Scientist: The target is the bacterial protein ApaG: MAADHEYSATTRSIMVAVRPFYVDDQSSPEDGQFVFAYRIRIENHGDETVQLRARHWRIIDGLGRLQEVRGAGVVGEQPVLAPGESFEYTSGAPLTTPSGIMGGSYQMESAGGETFEVQIPTFSLDSPHATHTIN

The starting nanobody is: EVQLVESGGGLVQPGGSLTLSCAASGSIFSISTLAWYRQAPGKKRELVAGIEILGTPRYADSVKGRFTISRDNAKNSVYLQMNSLRAEDTAVYYCAVIEPNEADPSHWGQGTLVTVSS

Folding the sequences together gives this model.
């Protein structure tokens, strides 16, 4: 049964919720291929229209290796969120370890042209193949 | 290397239908967001529809209710069913792959022309 875990953080009345899960049918543990997905919901609870301009991901695998990803928009879009609006998307996160951690930020732009960062909550990527190494 | 090949474009009358297909090579296809873009003469290339890793579709407002995107990971293919076509849908349509954690397409097809004219 898929995990029902949701992580959230709010910055300047912009809420970011994340639900990670393991994608078994796209994974090959015997070949070191562990595919995760994360569903993101971004909600504008403020009173200004904002536009998502860029994102920055920090991804740490089970061996402590850091990967950073920066780019414009998300999933080919730079969504505009008026007060009360939300945007939701799902993307994949391939790892070569059975677990990892992700977090980061979105760069938002207000109607007045001010840019600011909105935090993505740090979340774990857990697969059934992660046995929590005994030290 | 990922290669994308579109097909299904052509000349169609207003109100007609077409199905575009895009066949892809490469292992990244099944874990990527897949998209159709279009570019009309003199306009910027625009997103028409996207479909996420688990099949959730997204549409530009101009095509909602008329176009349907779908994917078949077993065939490494993405499709665009276009119904109730209008003259403003005339464009070159491009298949695109947006790799995991990326924002912009990393791979594009050659394009297929759709002309809606009476």
């Amino acid at each position: 049964m898929a995990a029902d875990h949701e992580y959230s953080a709010t910055t300047r009345s912009i809420m970011v919720a994340v639900r990670p899960f393991y994608v078994d049918d796209q994974s090959s543990p015997e070949d070191g291929q562990f595919v995760f997905a994360y569903r993101i919901r971004i909600e504008n609870h403020g009173d200004e229209t904002v536009q998502l301009r860029a994102r920055h991901w920090r991804i740490i695998d089970g061996l402590g290796r850091l990967q950073e990803v920066r780019g414009a928009g998300v999933v080919g879009e730079q969504p505009v969120l008026a007060p009360g609006e939300s945007f939701e998307y799902t993307s994949g996160a391939p790892l070569t370890t059975p677990s990892g951690i992700m977090g980061g930020s979105y760069q938002m732009e207000s109607a007045g042209g001010e840019t600011f960062e909105v935090q993505i909550p740090t979340f774990s990527l857990d697969s059934p193949h992660a046995t929590h190494t005994i030290n | 290397e990922v290669q994308l090949v579109e097909s299904g474009g052509g000349l169609v009358q207003p109100g007609g239908s077409l199905t575009l297909s895009c066949a892809a090579s490469g292992s990244i296809f099944s874990i990527s967001t897949l998209a159709w873009y279009r570019q009309a003469p003199g306009k910027k290339r625009e997103l028409v529809a996207g479909i996420e890793i688990l099949g959730t579709p997204r549409y530009a407002d101009s095509v909602k209710g008329r176009f349907t995107i779908s994917r078949d990971n077993a065939k490494n293919s993405v499709y665009l069913q276009m119904n109730s076509l209008r003259a403003e849908d005339t464009a070159v349509y491009y298949c695109a792959v947006i790799e995991p954690n990326e924002a912009d397409p990393s791979h594009w097809g050659q394009g297929t022309l759709v002309t809606v004219s009476s």

Where do they meet?

Colleague: Mostly on ApaG's strands, including F87 to P94, and its loop from G73 to E77. The nanobody's three binding loops, CDR1 to CDR3, supply most contacts. Numbering is sequential along each chain, not an antibody scheme. Every structure and outcome here is computed, not measured.

Scientist: True or false: the substitution E52D in CDR2 is predicted to strengthen binding.

Colleague: True, predicted binding improves, making this the running best. The shorter acid still hydrogen-bonds to target T90, gives up Y89 and gains a salt bridge with R39, which also bonds to binder T56. The same charge seems better placed.

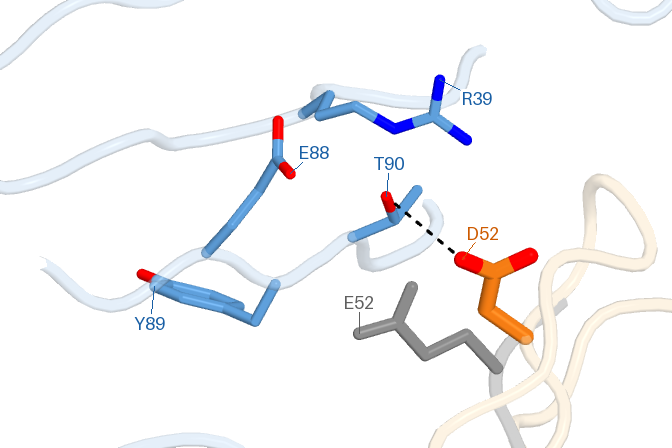
E52D near target R39 and T90, with the old side chain gray, the new one orange and target residues blue. Only one of the repeated predictions is pictured each time, with dashes for its possible hydrogen bonds; only those that persist from model to model count as bonds in the text.

Scientist: Would S30N with L54Y raise or lower predicted binding?

Colleague: Lower it sharply, the prediction says. Binder S30 was hydrogen-bonding to target Q26, and L54 lay against F21, A37 and T90. Tyrosine may be too bulky there, but the variant has no reliable pose, and either substitution could be responsible.

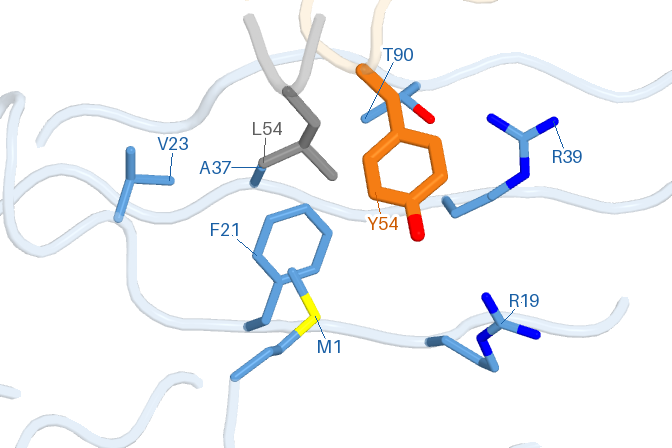
L54Y near target F21, A37 and T90.

Scientist: Is modelled binding tighter or looser after T56W and R58V?

Colleague: Looser, as modelled. Tryptophan rests against target R39 where threonine made a hydrogen bond. Valine loses arginine's salt bridge to target E77 and its packing on F87. Both trade away polar interactions, which may explain the drop.

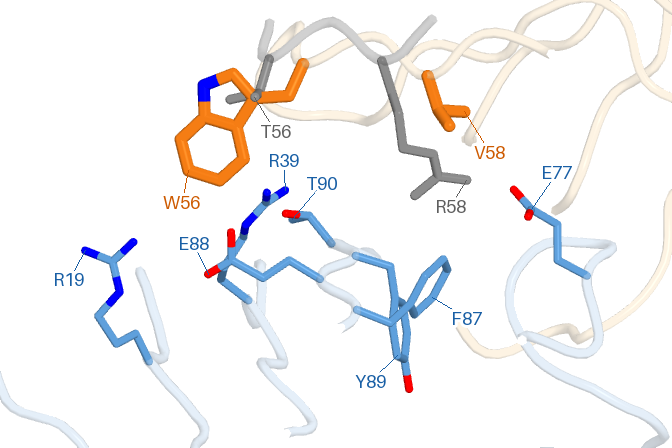
T56W and R58V near target R39, E77 and F87.

Scientist: True or false: T33V, I53P and R58E together strengthen computed binding.

Colleague: False; predicted binding gets far weaker, with no dependable pose. Binder T33 and I53 only grazed the target. Proline could distort CDR2, and glutamate at 58 could repel target E77, but this step cannot separate them.

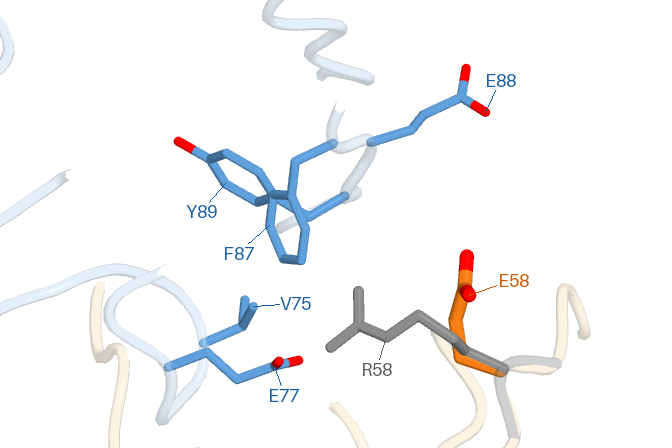
R58E laid onto the earlier design's pose, near target E77 and F87.

Scientist: Would T56D with P100F be expected to raise or lower binding?

Colleague: Lower it, most likely, by prediction. Binder T56 was bonding to target R39, while P100 in CDR3 sat against G92 and P94. A large ring may fit poorly so near the target backbone, though the modelled placement is too uncertain to tell.

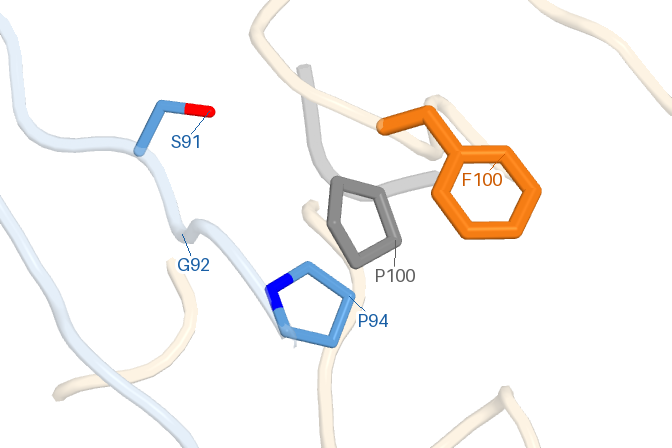
P100F near target S91, G92 and P94.

Scientist: Tighter or looser predicted binding after S30T, R58I and D104N?

Colleague: Tighter, by prediction, and all three carry forward. Threonine keeps the hydrogen bond to target Q26. Binder N104 bonds to the backbone of target A72, where aspartate merely brushed G76. Isoleucine loses target E77 and F87, so the other changes may be compensating.

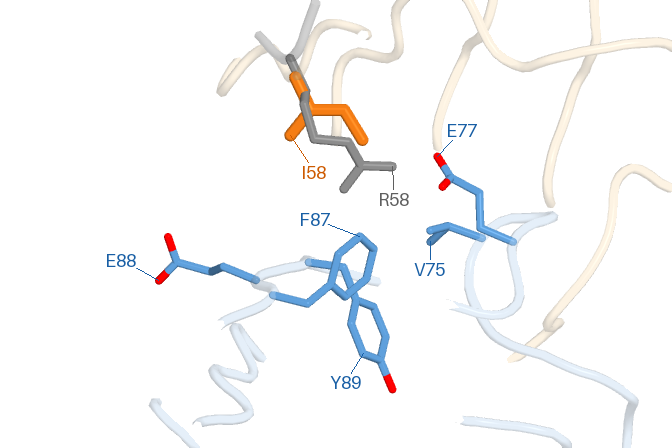
R58I near target E77, F87 and E88.

Scientist: True or false: T30N with P100D is expected to strengthen binding.

Colleague: False; computed binding falls steeply, and no trustworthy pose emerges. The bond to target Q26 and the packing on G92 and P94 are both at stake. Aspartate could loosen the loop and put charge against a nonpolar patch, though asparagine may also contribute.

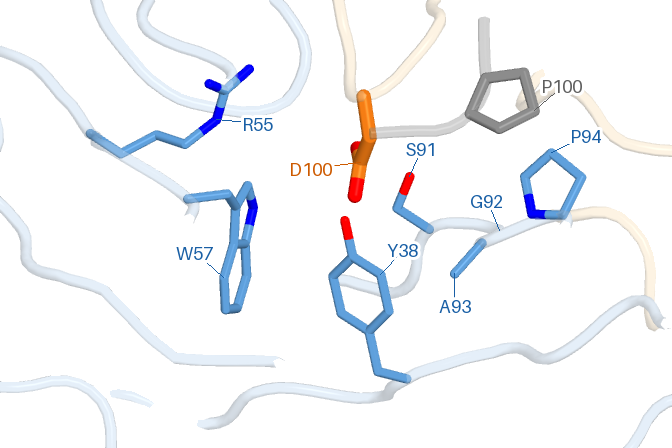
P100D laid onto the earlier design's pose, near target G92 and P94.

Scientist: Relative to the running best, would I58R raise or lower modelled binding?

Colleague: Raise it, in the prediction, so arginine stays. Isoleucine only skimmed target E88, whereas arginine recovers the E77 salt bridge and F87 packing. Its long, positively charged side chain seems to suit both. The earlier gain thus came despite R58I.

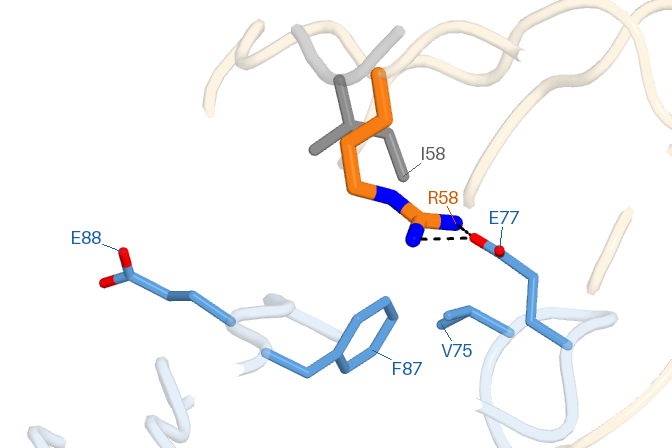
I58R near target E77 and F87.

Scientist: Is the prediction tighter or looser after N101Q?

Colleague: Much looser, as computed. Glutamine keeps the backbone-mediated bonds to target R55 and G92 and reaches I59, but loses the bonds to Y38 and S91. An extra methylene may carry the amide past its partner.

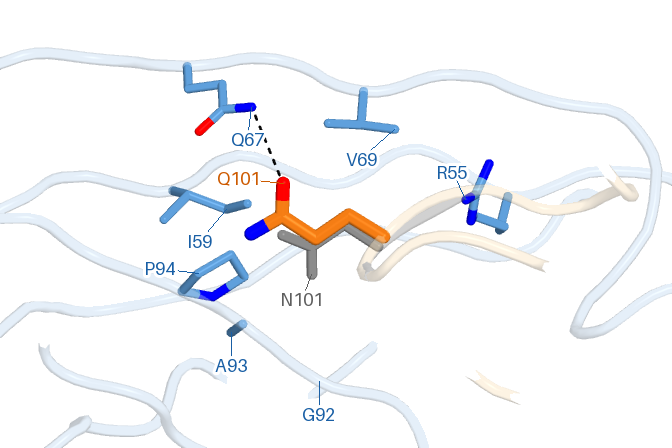
N101Q near target R55, I59 and G92.

Scientist: True or false: D52L, N101D and E102D together strengthen predicted binding.

Colleague: False; far weaker binding is expected, with no credible pose. Leucine's side chain cannot hydrogen-bond to target T90, and aspartate at 101 brings charge where a neutral amide met target Y38. Binder E102 had only glancing contacts. The individual costs are unknown.

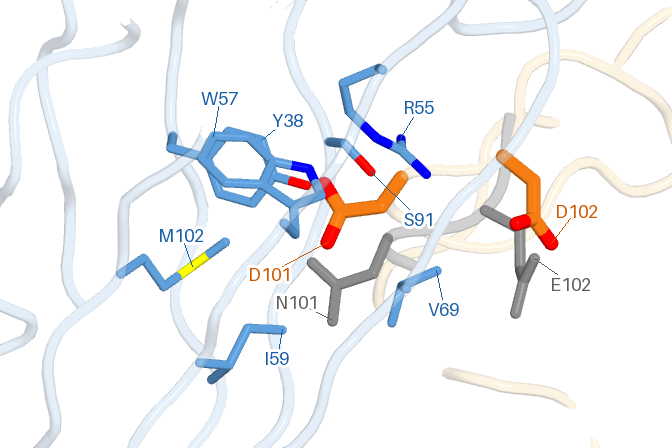
N101D and E102D laid onto the earlier design's pose, near target Y38, R55 and S91.

Scientist: Would I31L with N101H be expected to raise or lower binding?

Colleague: Lower it greatly, the model suggests. Leucine keeps target V35 and P94 but loses Q26. Histidine retains the bond to target Y38 and adds packing on I59, V69 and M102, while the G92 backbone bond disappears. Touching more residues need not mean a better fit.

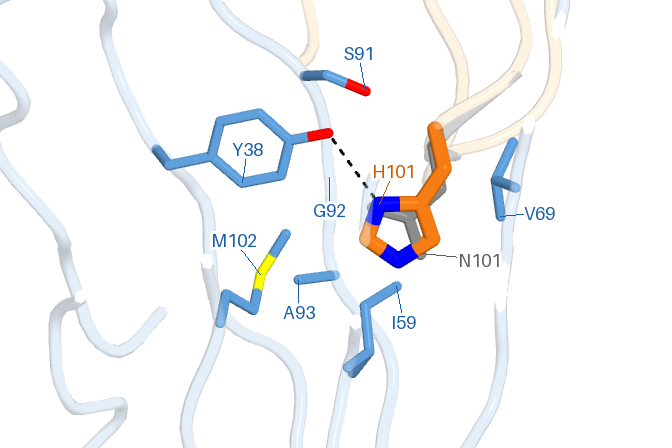
N101H near target Y38, I59, V69 and M102.

Scientist: Is computed binding tighter or looser after D52Y, E102Y and N104Y?

Colleague: Far looser, by prediction. All the tyrosines find something to lean on, including target Y89, V69 and G76 respectively, but the hydrogen bonds to T90 and A72 vanish. Aromatic bulk seems a poor replacement.

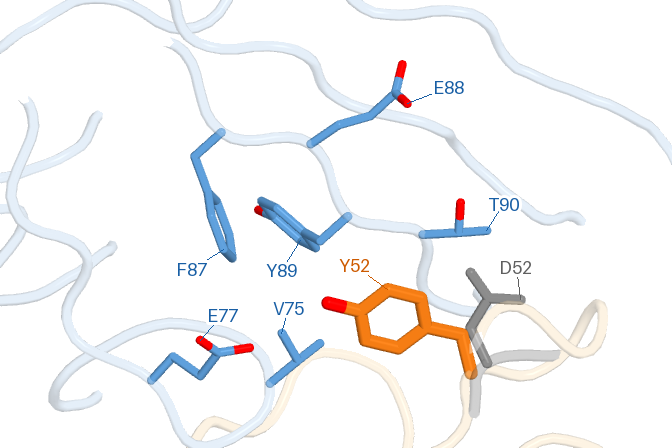
D52Y near target V75, Y89 and T90.

Scientist: True or false: A103G with N104E is predicted to strengthen binding.

Colleague: True, modelled binding improves, and both join the running best. Glycine keeps the backbone bond to target G76 but loses G71 and V75. Glutamate rests against target A72 instead of bonding to it. Meanwhile binder E102 gains a salt bridge with target R55, and N101 reaches V69. Perhaps the pair lets CDR3 settle differently.

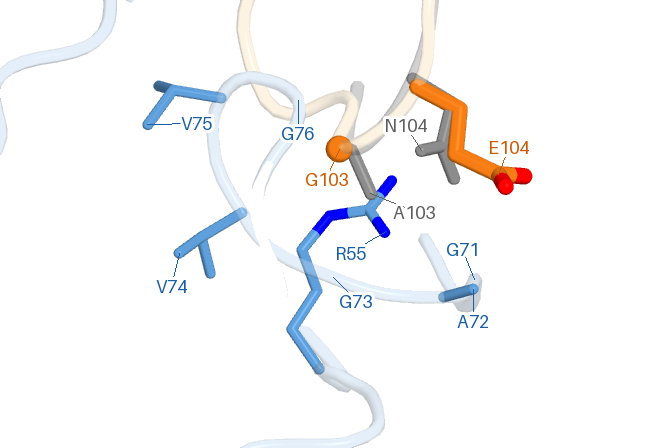
A103G and N104E near target R55, A72 and G76.

Scientist: Would N101F be expected to raise or lower binding?

Colleague: Neither; predicted binding is about unchanged, so asparagine stays. Phenylalanine loses the bonds to target Y38, S91 and G92 but spreads over a largely hydrophobic patch including I59, V69, A93, P94 and M102. That packing may repay the loss in a way glutamine's cannot.

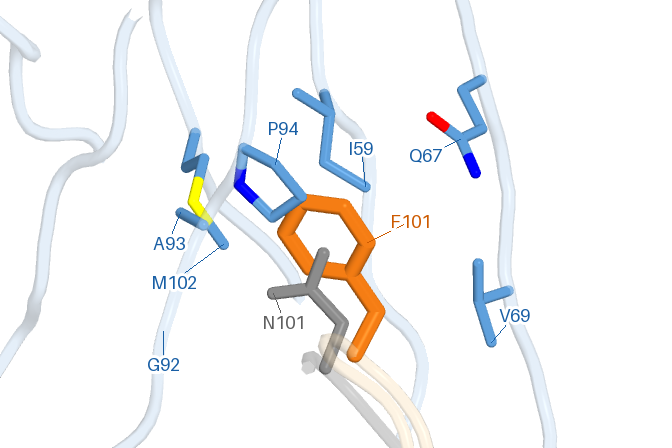
N101F near target I59, V69, P94 and M102.

Scientist: Tighter or looser predicted binding after E102S?

Colleague: Looser, as modelled. Short, neutral serine loses the salt bridge and hardly reaches target R55. Binder I53, L54 and N101 also shed some packing, so charge may be only part of the explanation.

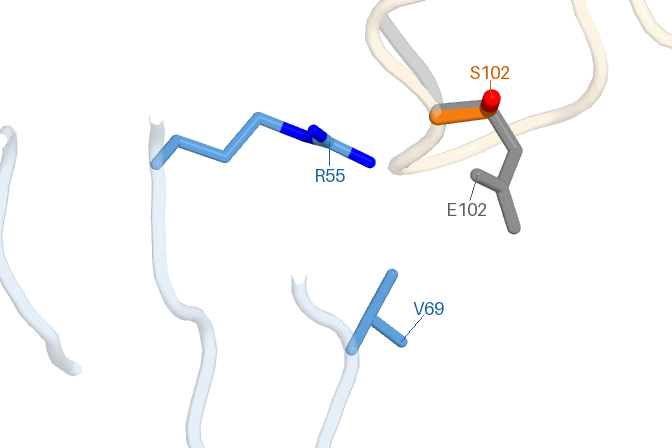
E102S near target R55 and V69.

Scientist: True or false: I31L, E102D and G103A together strengthen modelled binding.

Colleague: False; predicted binding gets far weaker. Aspartate hydrogen-bonds to target Y38, W57, Y89 and S91, but the R55 salt bridge goes, as does binder N101's bond to Y38. Leucine loses target Q26, and alanine loses the G76 bond. Burying an acid among aromatics may cost more than its bonds return, though no substitution is isolated here.

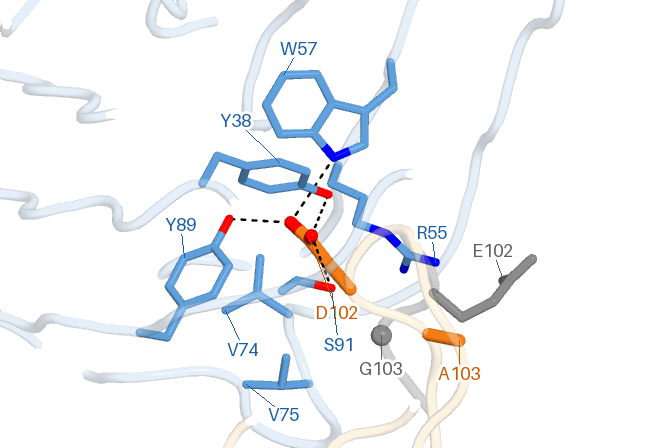
E102D and G103A near target Y38, R55, W57 and Y89.

Scientist: Which design ranks best overall?

Colleague: The one carrying S30T, E52D, A103G and D104E, predicted to bind far better than the start, with a confidently modelled interface: EVQLVESGGGLVQPGGSLTLSCAASGSIFTISTLAWYRQAPGKKRELVAGIDILGTPRYADSVKGRFTISRDNAKNSVYLQMNSLRAEDTAVYYCAVIEPNEGEPSHWGQGTLVTVSS

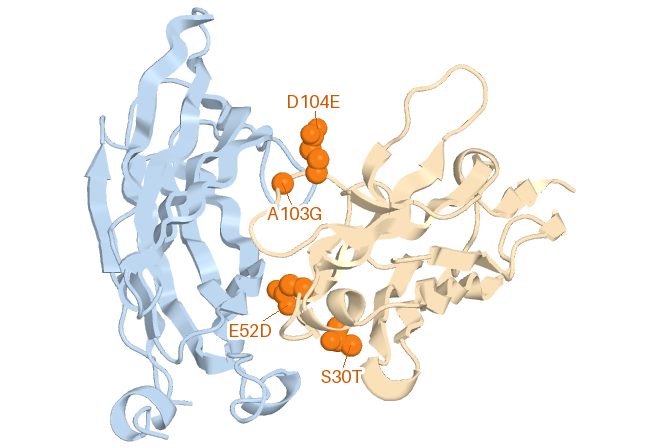
The final complex, with the target pale blue, the binder pale orange and side chains that differ from the start as orange spheres.

Scientist: So what does ApaG want from a binder?

Colleague: The predictions favor long, oppositely charged partners for its charges: binder R58 for target E77, and binder E102 for target R55. At 52 they prefer aspartate to glutamate; it bonds to target T90, although its early R39 salt bridge does not persist. Position 101 accepts asparagine for hydrogen bonding or phenylalanine for packing, but glutamine fares badly. Single substitutions support each of these.

With less direct evidence, they favor a small hydroxyl side chain at 30 for target Q26, nonpolar I31, L54 and P100 against the strands, and G103 with E104 beside target G76 and A72. They discourage combinations that put an acid at 58 or 100, proline at 53, or bulky aromatics at 52, 54 or 100. Extra contacts alone are a poor guide, especially when they displace well-placed polar ones.